# A nanobody against a Stenotrophomonas fimbrial protein

The surface this nanobody covers is a patch of strands and loops, with a little helix, on a fimbrial protein from Stenotrophomonas. Exposed aromatic side chains lie there among acidic and basic ones. Every structure and outcome here is a model's prediction, not an experimental measurement.

Target sequence: MKNRFIPHSLLALAFAGCSAMHVNASELKVSGSIHPSACELSVNGNEFTIPQQDLDKLPPDRSTELSTITLPGTVTCAFPARFGLQFADTATVDGGFDDIFHIYPSNDSSKSLGWYEVHLTNGQADAKSYPFARRKLDNNAMTLDNKVRSKDHDHVMVLAGGSTLSGARHATFDINITPSLKPRGEFDAVNEVDIVGQMVMELLYL

Starting nanobody: EVQLVESGGGVVQPGGSLRLSCVASRITVSDYPMAWYRQTPGNQRDWLATITPSGGTQYADSVKGRFTVSRDNAKNTVYLQMNSLRPEDTALYYCRDSDNDYWGQGTLVTVSS

Co-folded model of the target and the binder:
């Protein structure tokens, strides 16, 4: 019998990493439901880390916006499929906002040291460009917007017309991550732990 | 302790406008994401709008195009301009910073004819 048990503490797959903010990058692949048109989501990265030298340069009395990190993403399907993407923050900050992601020390995801914003750009489906939209799951209403929300179980991000109408076999896009840190004087003694930003991305069929 | 004091609520007819204010102390509003929420009795608080230090804004779909969040850094104040008000906008309105884990008293907006 090969079914032993699946540990309850699944490793939260973090995606987001880049050479500017992280020592190592890895690929994260996320798949939705298993069907004949099964799709695979691929993103080059699983987390980002803020280097110590960037922390040493922070002003003590004001916030700092850091350089944008761009990660390419792809969705590849065996057959044309209608799909979208959902995102979730891994931070457990109490009372956290719905539309930003948090940056936290790797040993305490409830402690916010900053935030990051996520925007999707350069969306293509089957080699044609389409705008991003937020599509409501219960009534299919769409709002054109390329900003990703960190708490949005009621919507999915789509390529409007590309991944929604006749569907797509292949989609490409850029994930743009813009980190910001709180005033340096507001956080102490983090020199011995990594400061990270992390998200979960899930592909959903429509 | 950080304090955020909401004001500017009142009674207004449908189609009317109000501007809410959130005056902050012991926190600099230009250094943190700031947001507006609202709550009707018996319901969870609903997110409405966020403004970030860079000046970027984001809105819930229910208020996009009618509400505008803005900030006056010299007064350490965040605003919510509410236009084209509807009866379903009747609620207690709160502001928050990104790190705050408590809710103040809020400011009441009533939209009725």
């Amino acid at each position: 019998m090969k079914n032993r048990f699946i540990p309850h503490s699944l490793l939260a797959l973090a995606f987001a990493g880049c050479s500017a903010m992280h020592v190592n990058a890895s690929e994260l692949k996320v798949s939705g439901s298993i069907h004949p048109s099964a799709c695979e989501l691929s993103v080059n990265g699983n987390e980002f880390t803020i280097p110590q030298q960037d922390l040493d340069k922070l002003p003590p009395d004001r916030s700092t916006e850091l350089s944008t990190i761009t990660l390419p993403g792809t969705v590849t399907c065996a057959f044309p499929a209608r799909f979208g993407l959902q995102f979730a923050d891994t931070a457990t900050v109490d009372g956290g906002f719905d539309d930003i992601f948090h940056i936290y020390p790797s040993n305490d995801s409830s402690k916010s040291l900053g935030w990051y914003e996520v925007h999707l750009t350069n969306g293509q489906a089957d080699a044609k460009s389409y705008p991003f939209a937020r599509r409501k799951l219960d009534n299919n209403a769409m709002t054109l917007d390329n900003k990703v929300r960190s708490k949005d179980h009621d919507h999915v991000m789509v390529l409007a017309g590309g991944s929604t109408l006749s569907g797509a076999r292949h989609a490409t896009f850029d994930i743009n991550i813009t980190p910001s840190l709180k005033p340096r004087g507001e956080f102490d003694a983090v020199n011995e732990v990594d400061i990270v930003g992390q998200m979960v991305m899930e592909l959903l069929y429509l | 302790e950080v304090q955020l004091v909401e004001s500017g609520g009142g009674v207004v007819q449908p189609g009317g406008s109000l501007r809410l204010s959130c005056v902050a102390s012991r926190i600099t509003v230009s250094d943190y994401p700031m947001a507006w929420y609202r709550q009707t009795p018996g319901n969870q608080r609903d997110w409405l709008a966020t403004i970030t230090p860079s000046g970027g804004t984001q809105y819930a779909d229910s208020v996009k195009g009618r509400f505008t969040v803005s900030r006056d850094n010299a007064k350490n104040t965040v605003y919510l301009q509410m236009n084209s008000l509807r009866p379903e906008d009747t609620a207690l309105y709160y502001c928050r910073d990104s790190d705050n884990d408590y809710w103040g008293q809020g400011t009441l907006v009533t939209v009725s004819s």

Residues are numbered sequentially along each chain, without an antibody numbering scheme. Replacements are always in the binder. Each variant is built on, and compared with, the incumbent, meaning the best design so far.

## CDR1 and its neighbouring loops

We begin with S30R in CDR1 and T52D in CDR2. Binder S30 only grazes target S63, and binder T52 only grazes target E117. Briefly, what does the pair do to predicted binding?

Result: It impairs it greatly, and the model cannot place the binder with confidence. The new charges may be repelled, R30 by target R62 and D52 by target E117, but neither can be blamed alone.

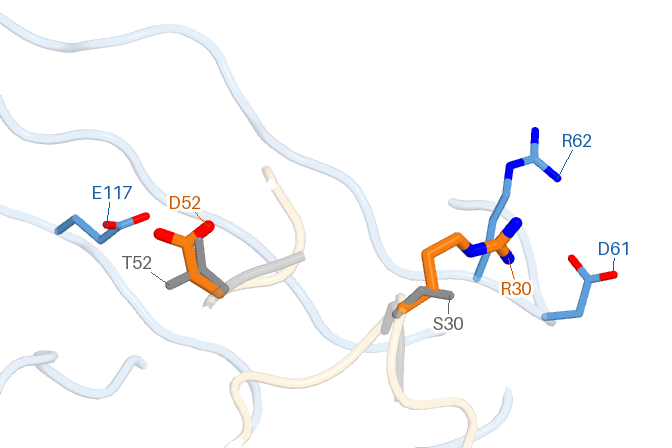
S30R and T52D, laid onto the earlier pose near target D61, R62 and E117, with old side chains gray, new ones orange and target residues blue. Only one of the repeated predictions is pictured each time, with dashes for its possible hydrogen bonds; the discussion ignores those that don't recur across predictions.

Now take D31S with P33I. Binder D31 rests against target R62 and P183 and hydrogen-bonds to the S63 backbone, while binder P33 lies against target F97, I100 and W115. Should we expect this variant to bind worse than the incumbent?

Result: Yes, predicted binding is worse, and the pose changes. S31 keeps target S63 and P183 but leaves R62, and I33 loses target W115. Giving up proline's rigid ring may reshape the loop.

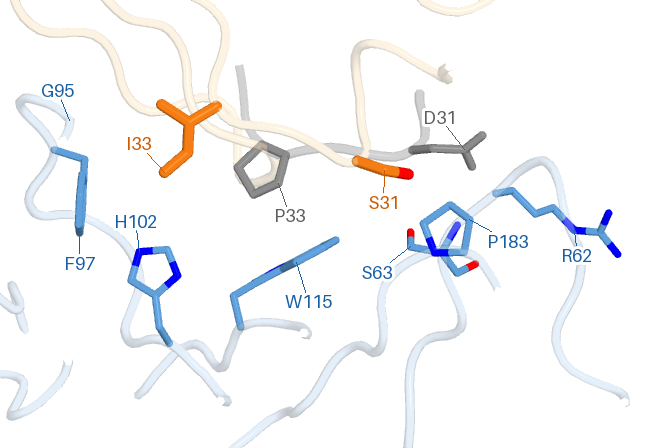
D31S and P33I, with target R62, S63, F97, W115 and P183.

Positions 31 and 52 still have their starting contacts. What is the predicted verdict on D31N with T52Y?

Result: Favorable, with stronger modelled binding. N31 keeps the old contacts and adds a hydrogen bond to the backbone of target D61. Y52 reaches target I100 and E117 and hydrogen-bonds to target D99 and K147, while binder Y37 gains a bond to target D98. Plausibly the amide supplies a donor that aspartate lacks, and tyrosine spans a gap that threonine cannot. The pair shares the credit and enters the incumbent.

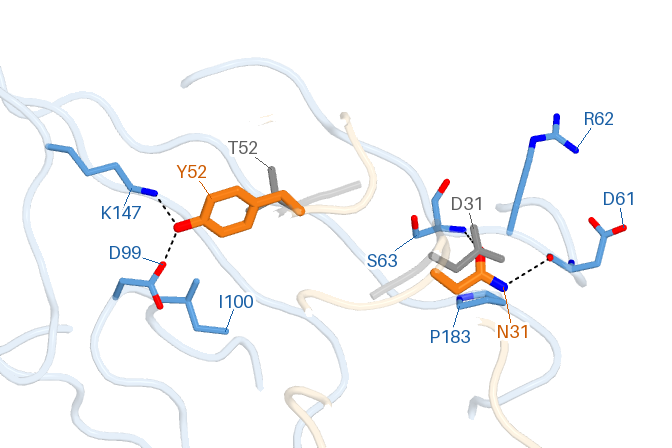
D31N and T52Y, with target D61, S63, D99, I100 and K147.

Next come P53L and, in CDR3, D99N. Binder P53 sits against target W115. Binder D99 forms a salt bridge with target K182 and a hydrogen bond with S112. Does this pair push predicted affinity up or down?

Result: Down, a long way. L53 still meets target W115, and N99 hydrogen-bonds to target K182, though the salt bridge and the S112 bond are gone. Binder N31 and Y32 also slip off target P183 and K182, respectively. These modest changes do not readily explain so large a fall, and losing the proline may disturb CDR2.

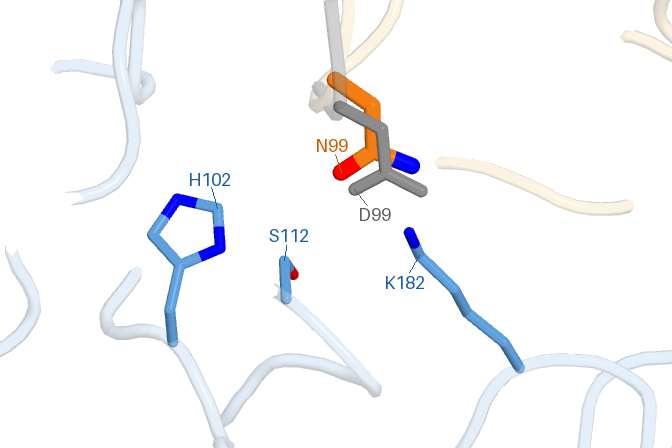
D99N, with target H102, S112 and K182.

Consider Y32R with P33A. Binder Y32 leans on target K182 and E186 and hydrogen-bonds to the latter, and P33 covers target F97, I100 and W115. True or false: this variant is predicted to bind less well than the incumbent.

Result: True, far less well, and no reliable pose emerges. Arginine may be unwelcome beside target K182, and alanine offers the hydrophobic patch less surface.

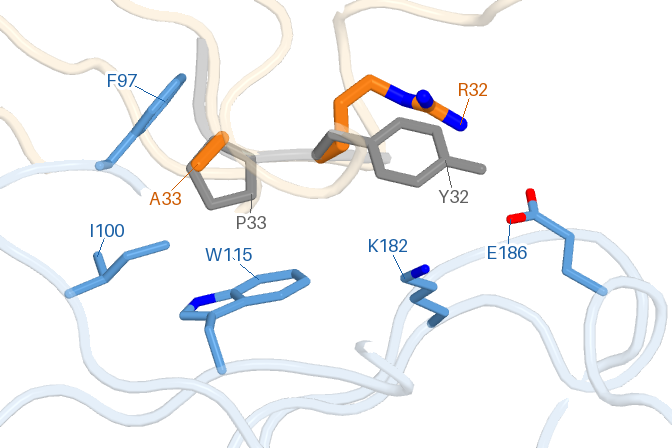
Y32R and P33A, laid onto the earlier pose near target F97, I100, W115, K182 and E186.

## CDR2 and the charges around target K147

Here are Y52W and Q58R. Binder Y52 touches target I100 and E117 and hydrogen-bonds to D99 and K147, and binder Q58 lies along that same K147. What happens to modelled binding?

Result: It weakens. W52 trades tyrosine's hydrogen bonds for a bond to target E117. R58 forms a salt bridge with target D145 but comes close to the positive R134 and K147. Binder P33, Y37 and T50 lose contacts too. A new salt bridge may not make up for nearby repulsion and a disturbed fit.

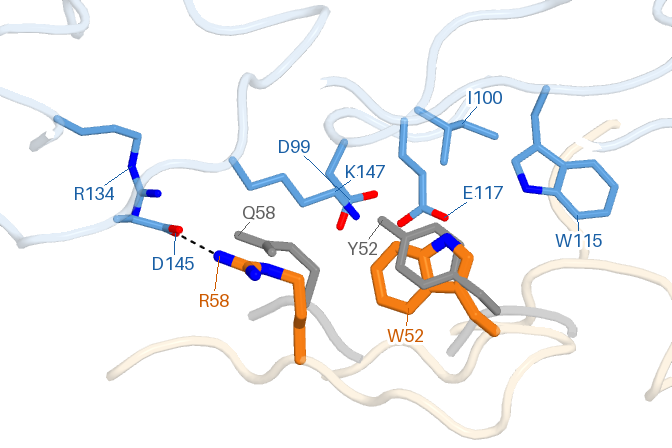
Y52W and Q58R, with target D99, E117, R134, D145 and K147.

Now try T50E with Y52N. Binder T50 touches target F97 and hydrogen-bonds to target D99, which Y52 also holds along with K147. Would you set this variant aside as a weaker predicted binder?

Result: Yes, it is predicted to be far weaker, and its placement is uncertain. Glutamate would bring negative charge toward target D99, while asparagine probably lacks tyrosine's reach.

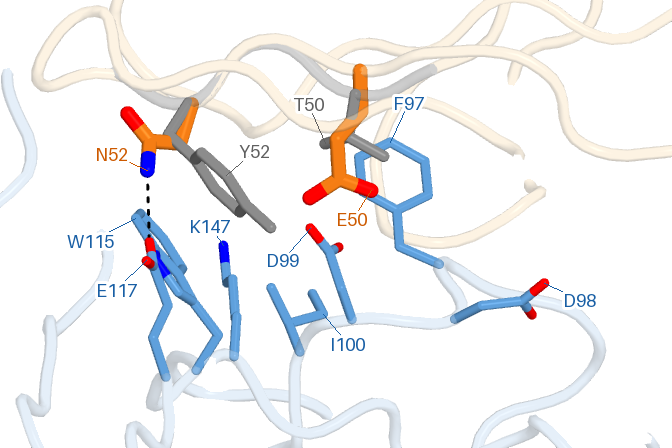
T50E and Y52N, with target F97, D99, E117 and K147.

Take Q58D with Y59T. Binder Q58 contacts target K147, and binder Y59 uses its backbone to hydrogen-bond to target R149. What verdict does the model give on binding?

Result: Favorable, as predicted binding strengthens. D58 forms salt bridges with target K147 and R149, which seems to outweigh its nearness to target D99 and D145. T59 keeps the backbone bond, which needs no particular side chain, and binder Y32 gains target P183. Neither replacement is isolated, and both are carried forward.

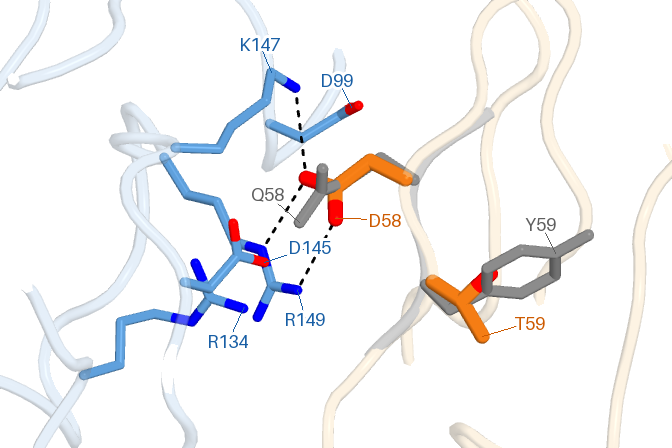
Q58D and Y59T, with target D99, D145, K147 and R149.

## The rim of the interface and CDR3

Binder N31 hydrogen-bonds to the backbone of target D61 and S63 and nestles against R62 and P183. Which way does N31Y alone move predicted affinity?

Result: Sharply down. Y31 still touches target D61, R62 and P183 and keeps the D61 hydrogen bond, but it loses S63. The ring is probably too bulky to sit properly against this loop.

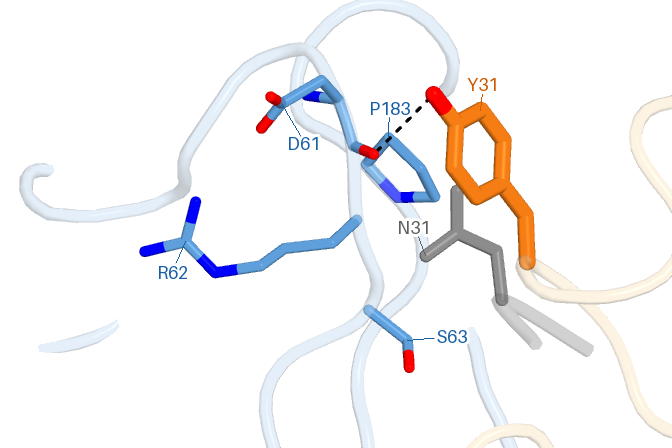
N31Y, with target D61, R62, S63 and P183.

Next are D58E and S98T. Binder D58 pairs with target K147 and R149, and binder S98 rests on target F97. True or false: these conservative replacements lower predicted affinity.

Result: True, the variant is expected to bind less well. E58 keeps the salt bridge to target R149 but loses the one to K147. T98 leaves target F97 and merely brushes I100 and H102. Each adds just one carbon, so the fit may be tight at either site.

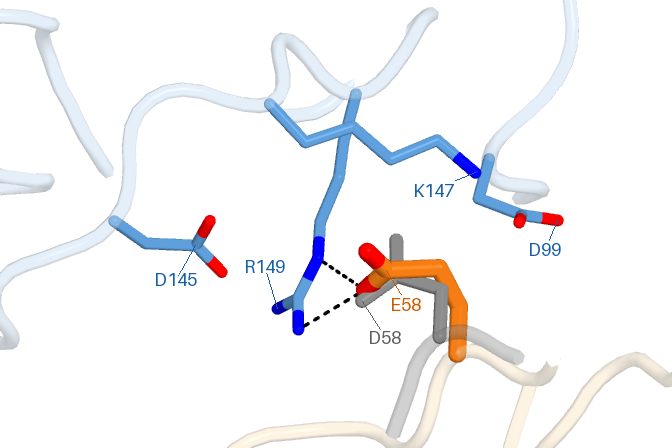
D58E, with target D99, D145, K147 and R149.

Binder M34 makes only glancing contact with target F97. Briefly, how does M34E affect predicted binding?

Result: It has no real effect. E34 makes no lasting contact with the target, so this position probably contributes little to the interface. The incumbent keeps M34.

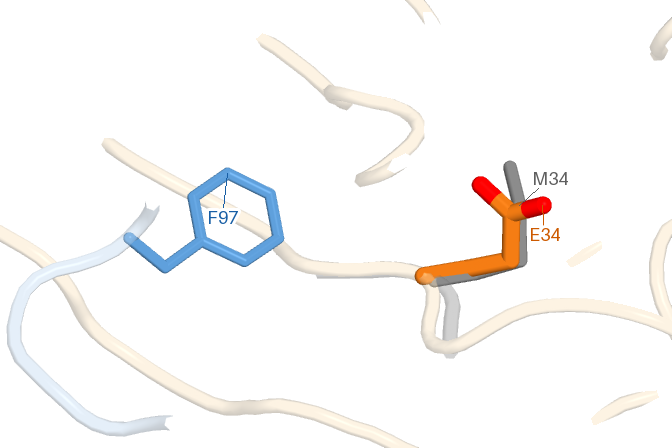
M34E, with target F97.

Binder D99 lies against target K182 in a salt bridge. Should D99V be expected to bind worse than the incumbent?

Result: No, it is predicted to bind better. V99 settles against target S112, G114 and W115, and binder Y37 now hydrogen-bonds to target D99. Binder K64 loses its salt bridge to target D145, and binder R96 leaves target F97. A compact hydrophobic side chain on these strands seems worth more than an exposed ion pair. This replacement acts alone, earns the credit and joins the incumbent.

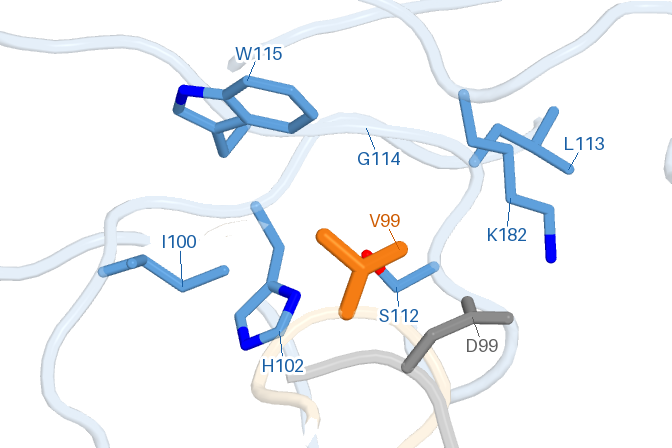
D99V, with target S112, G114, W115 and K182.

## CDR2 and CDR1 on either side of target W115

Consider T50E with Y52P. Binder T50 hydrogen-bonds to target D99. Binder Y52 now lies against target W115, E117 and K147, with a hydrogen bond to the lysine. What is the predicted verdict?

Result: Unfavorable, with much weaker modelled binding. E50 sits near the like charges of target D99 and E117, P52 scarcely reaches E117, and binder Y37 lets go of target D99. Repulsion and lost aromatic contact probably both matter, but T50E is never tried with Y52 intact.

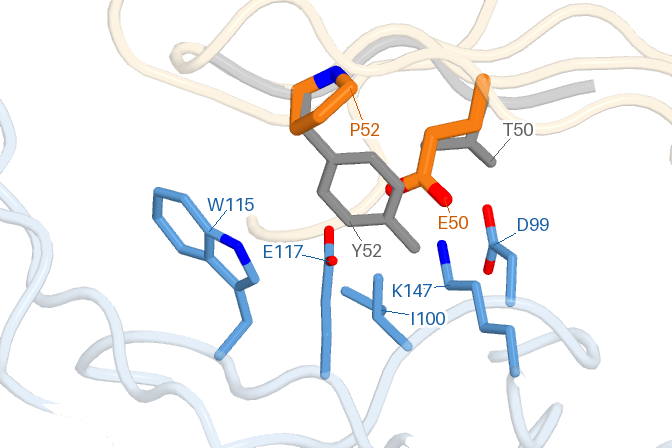
T50E and Y52P, with target D99, W115, E117 and K147.

Now take N31W with P33D. Binder N31 holds the target loop from D61 to S63 and touches P183, while binder P33 covers target I100 and W115. Does predicted affinity rise or fall?

Result: It falls steeply, and the model settles on no trustworthy pose. Tryptophan may crowd the loop, as tyrosine seems to, and aspartate would put a charge against hydrophobic surface.

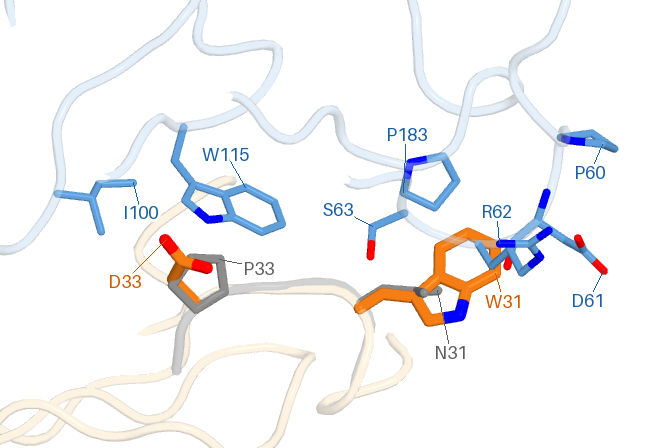
N31W and P33D, laid onto the earlier pose near target D61, R62, S63, I100 and W115.

With binder N31 making those same contacts, consider N31T alone. True or false: the variant is predicted to bind less well than the incumbent.

Result: False, it is expected to bind about as well. T31 keeps target P183 and hydrogen-bonds to S63 through its own backbone, while giving up D61 and R62. Those contacts appear dispensable when the side chain stays small and polar. The incumbent keeps N31.

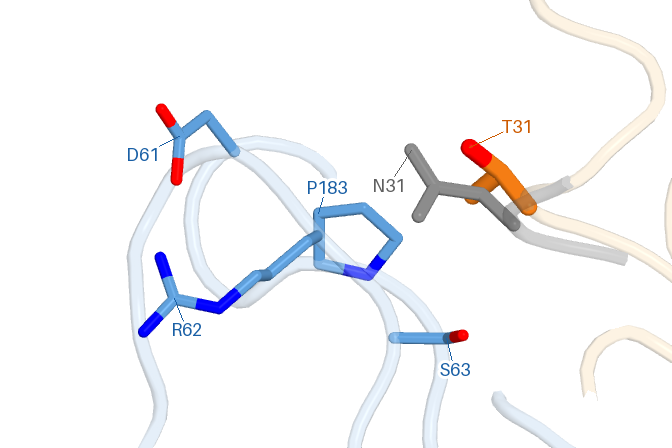
N31T, with target D61, R62, S63 and P183.

## What this surface asks of a binder

The best design carries D31N, T52Y, Q58D, Y59T and D99V. It is predicted to bind far better than the starting nanobody, with a confidently modelled interface.

Final nanobody: EVQLVESGGGVVQPGGSLRLSCVASRITVSNYPMAWYRQTPGNQRDWLATIYPSGGTDTADSVKGRFTVSRDNAKNTVYLQMNSLRPEDTALYYCRDSVNDYWGQGTLVTVSS

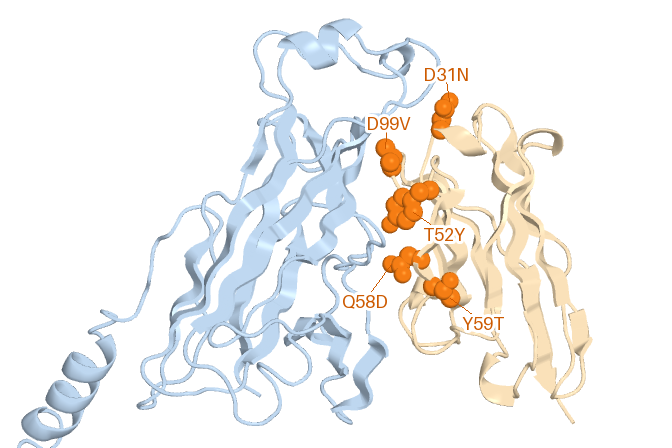
The whole final complex, with the target pale blue, the binder pale orange and side chains that differ from the start as orange spheres.

The predictions favor covering target W115 and its neighbours with binder P33, Y52, P53 and a compact hydrophobic residue such as V99. Every variant that replaces either proline or Y52 fares worse, although each carries a second replacement.

Around that centre, they favor polar partners for the target's charges. Binder Y37 and T50 hydrogen-bond to target D99, Y52 to K147, and Y32 to E186. A short acid at binder 58 and the framework's D61 pair with target R149, the latter also with R134. Binder 31 does best with a small polar residue, asparagine or threonine.

The predictions argue against large aromatics at binder 31. Less certainly, since the evidence comes from paired replacements, they also disfavor acids at 33, 50 or 52, arginine at 30, 32 or 58, and a longer acid at 58.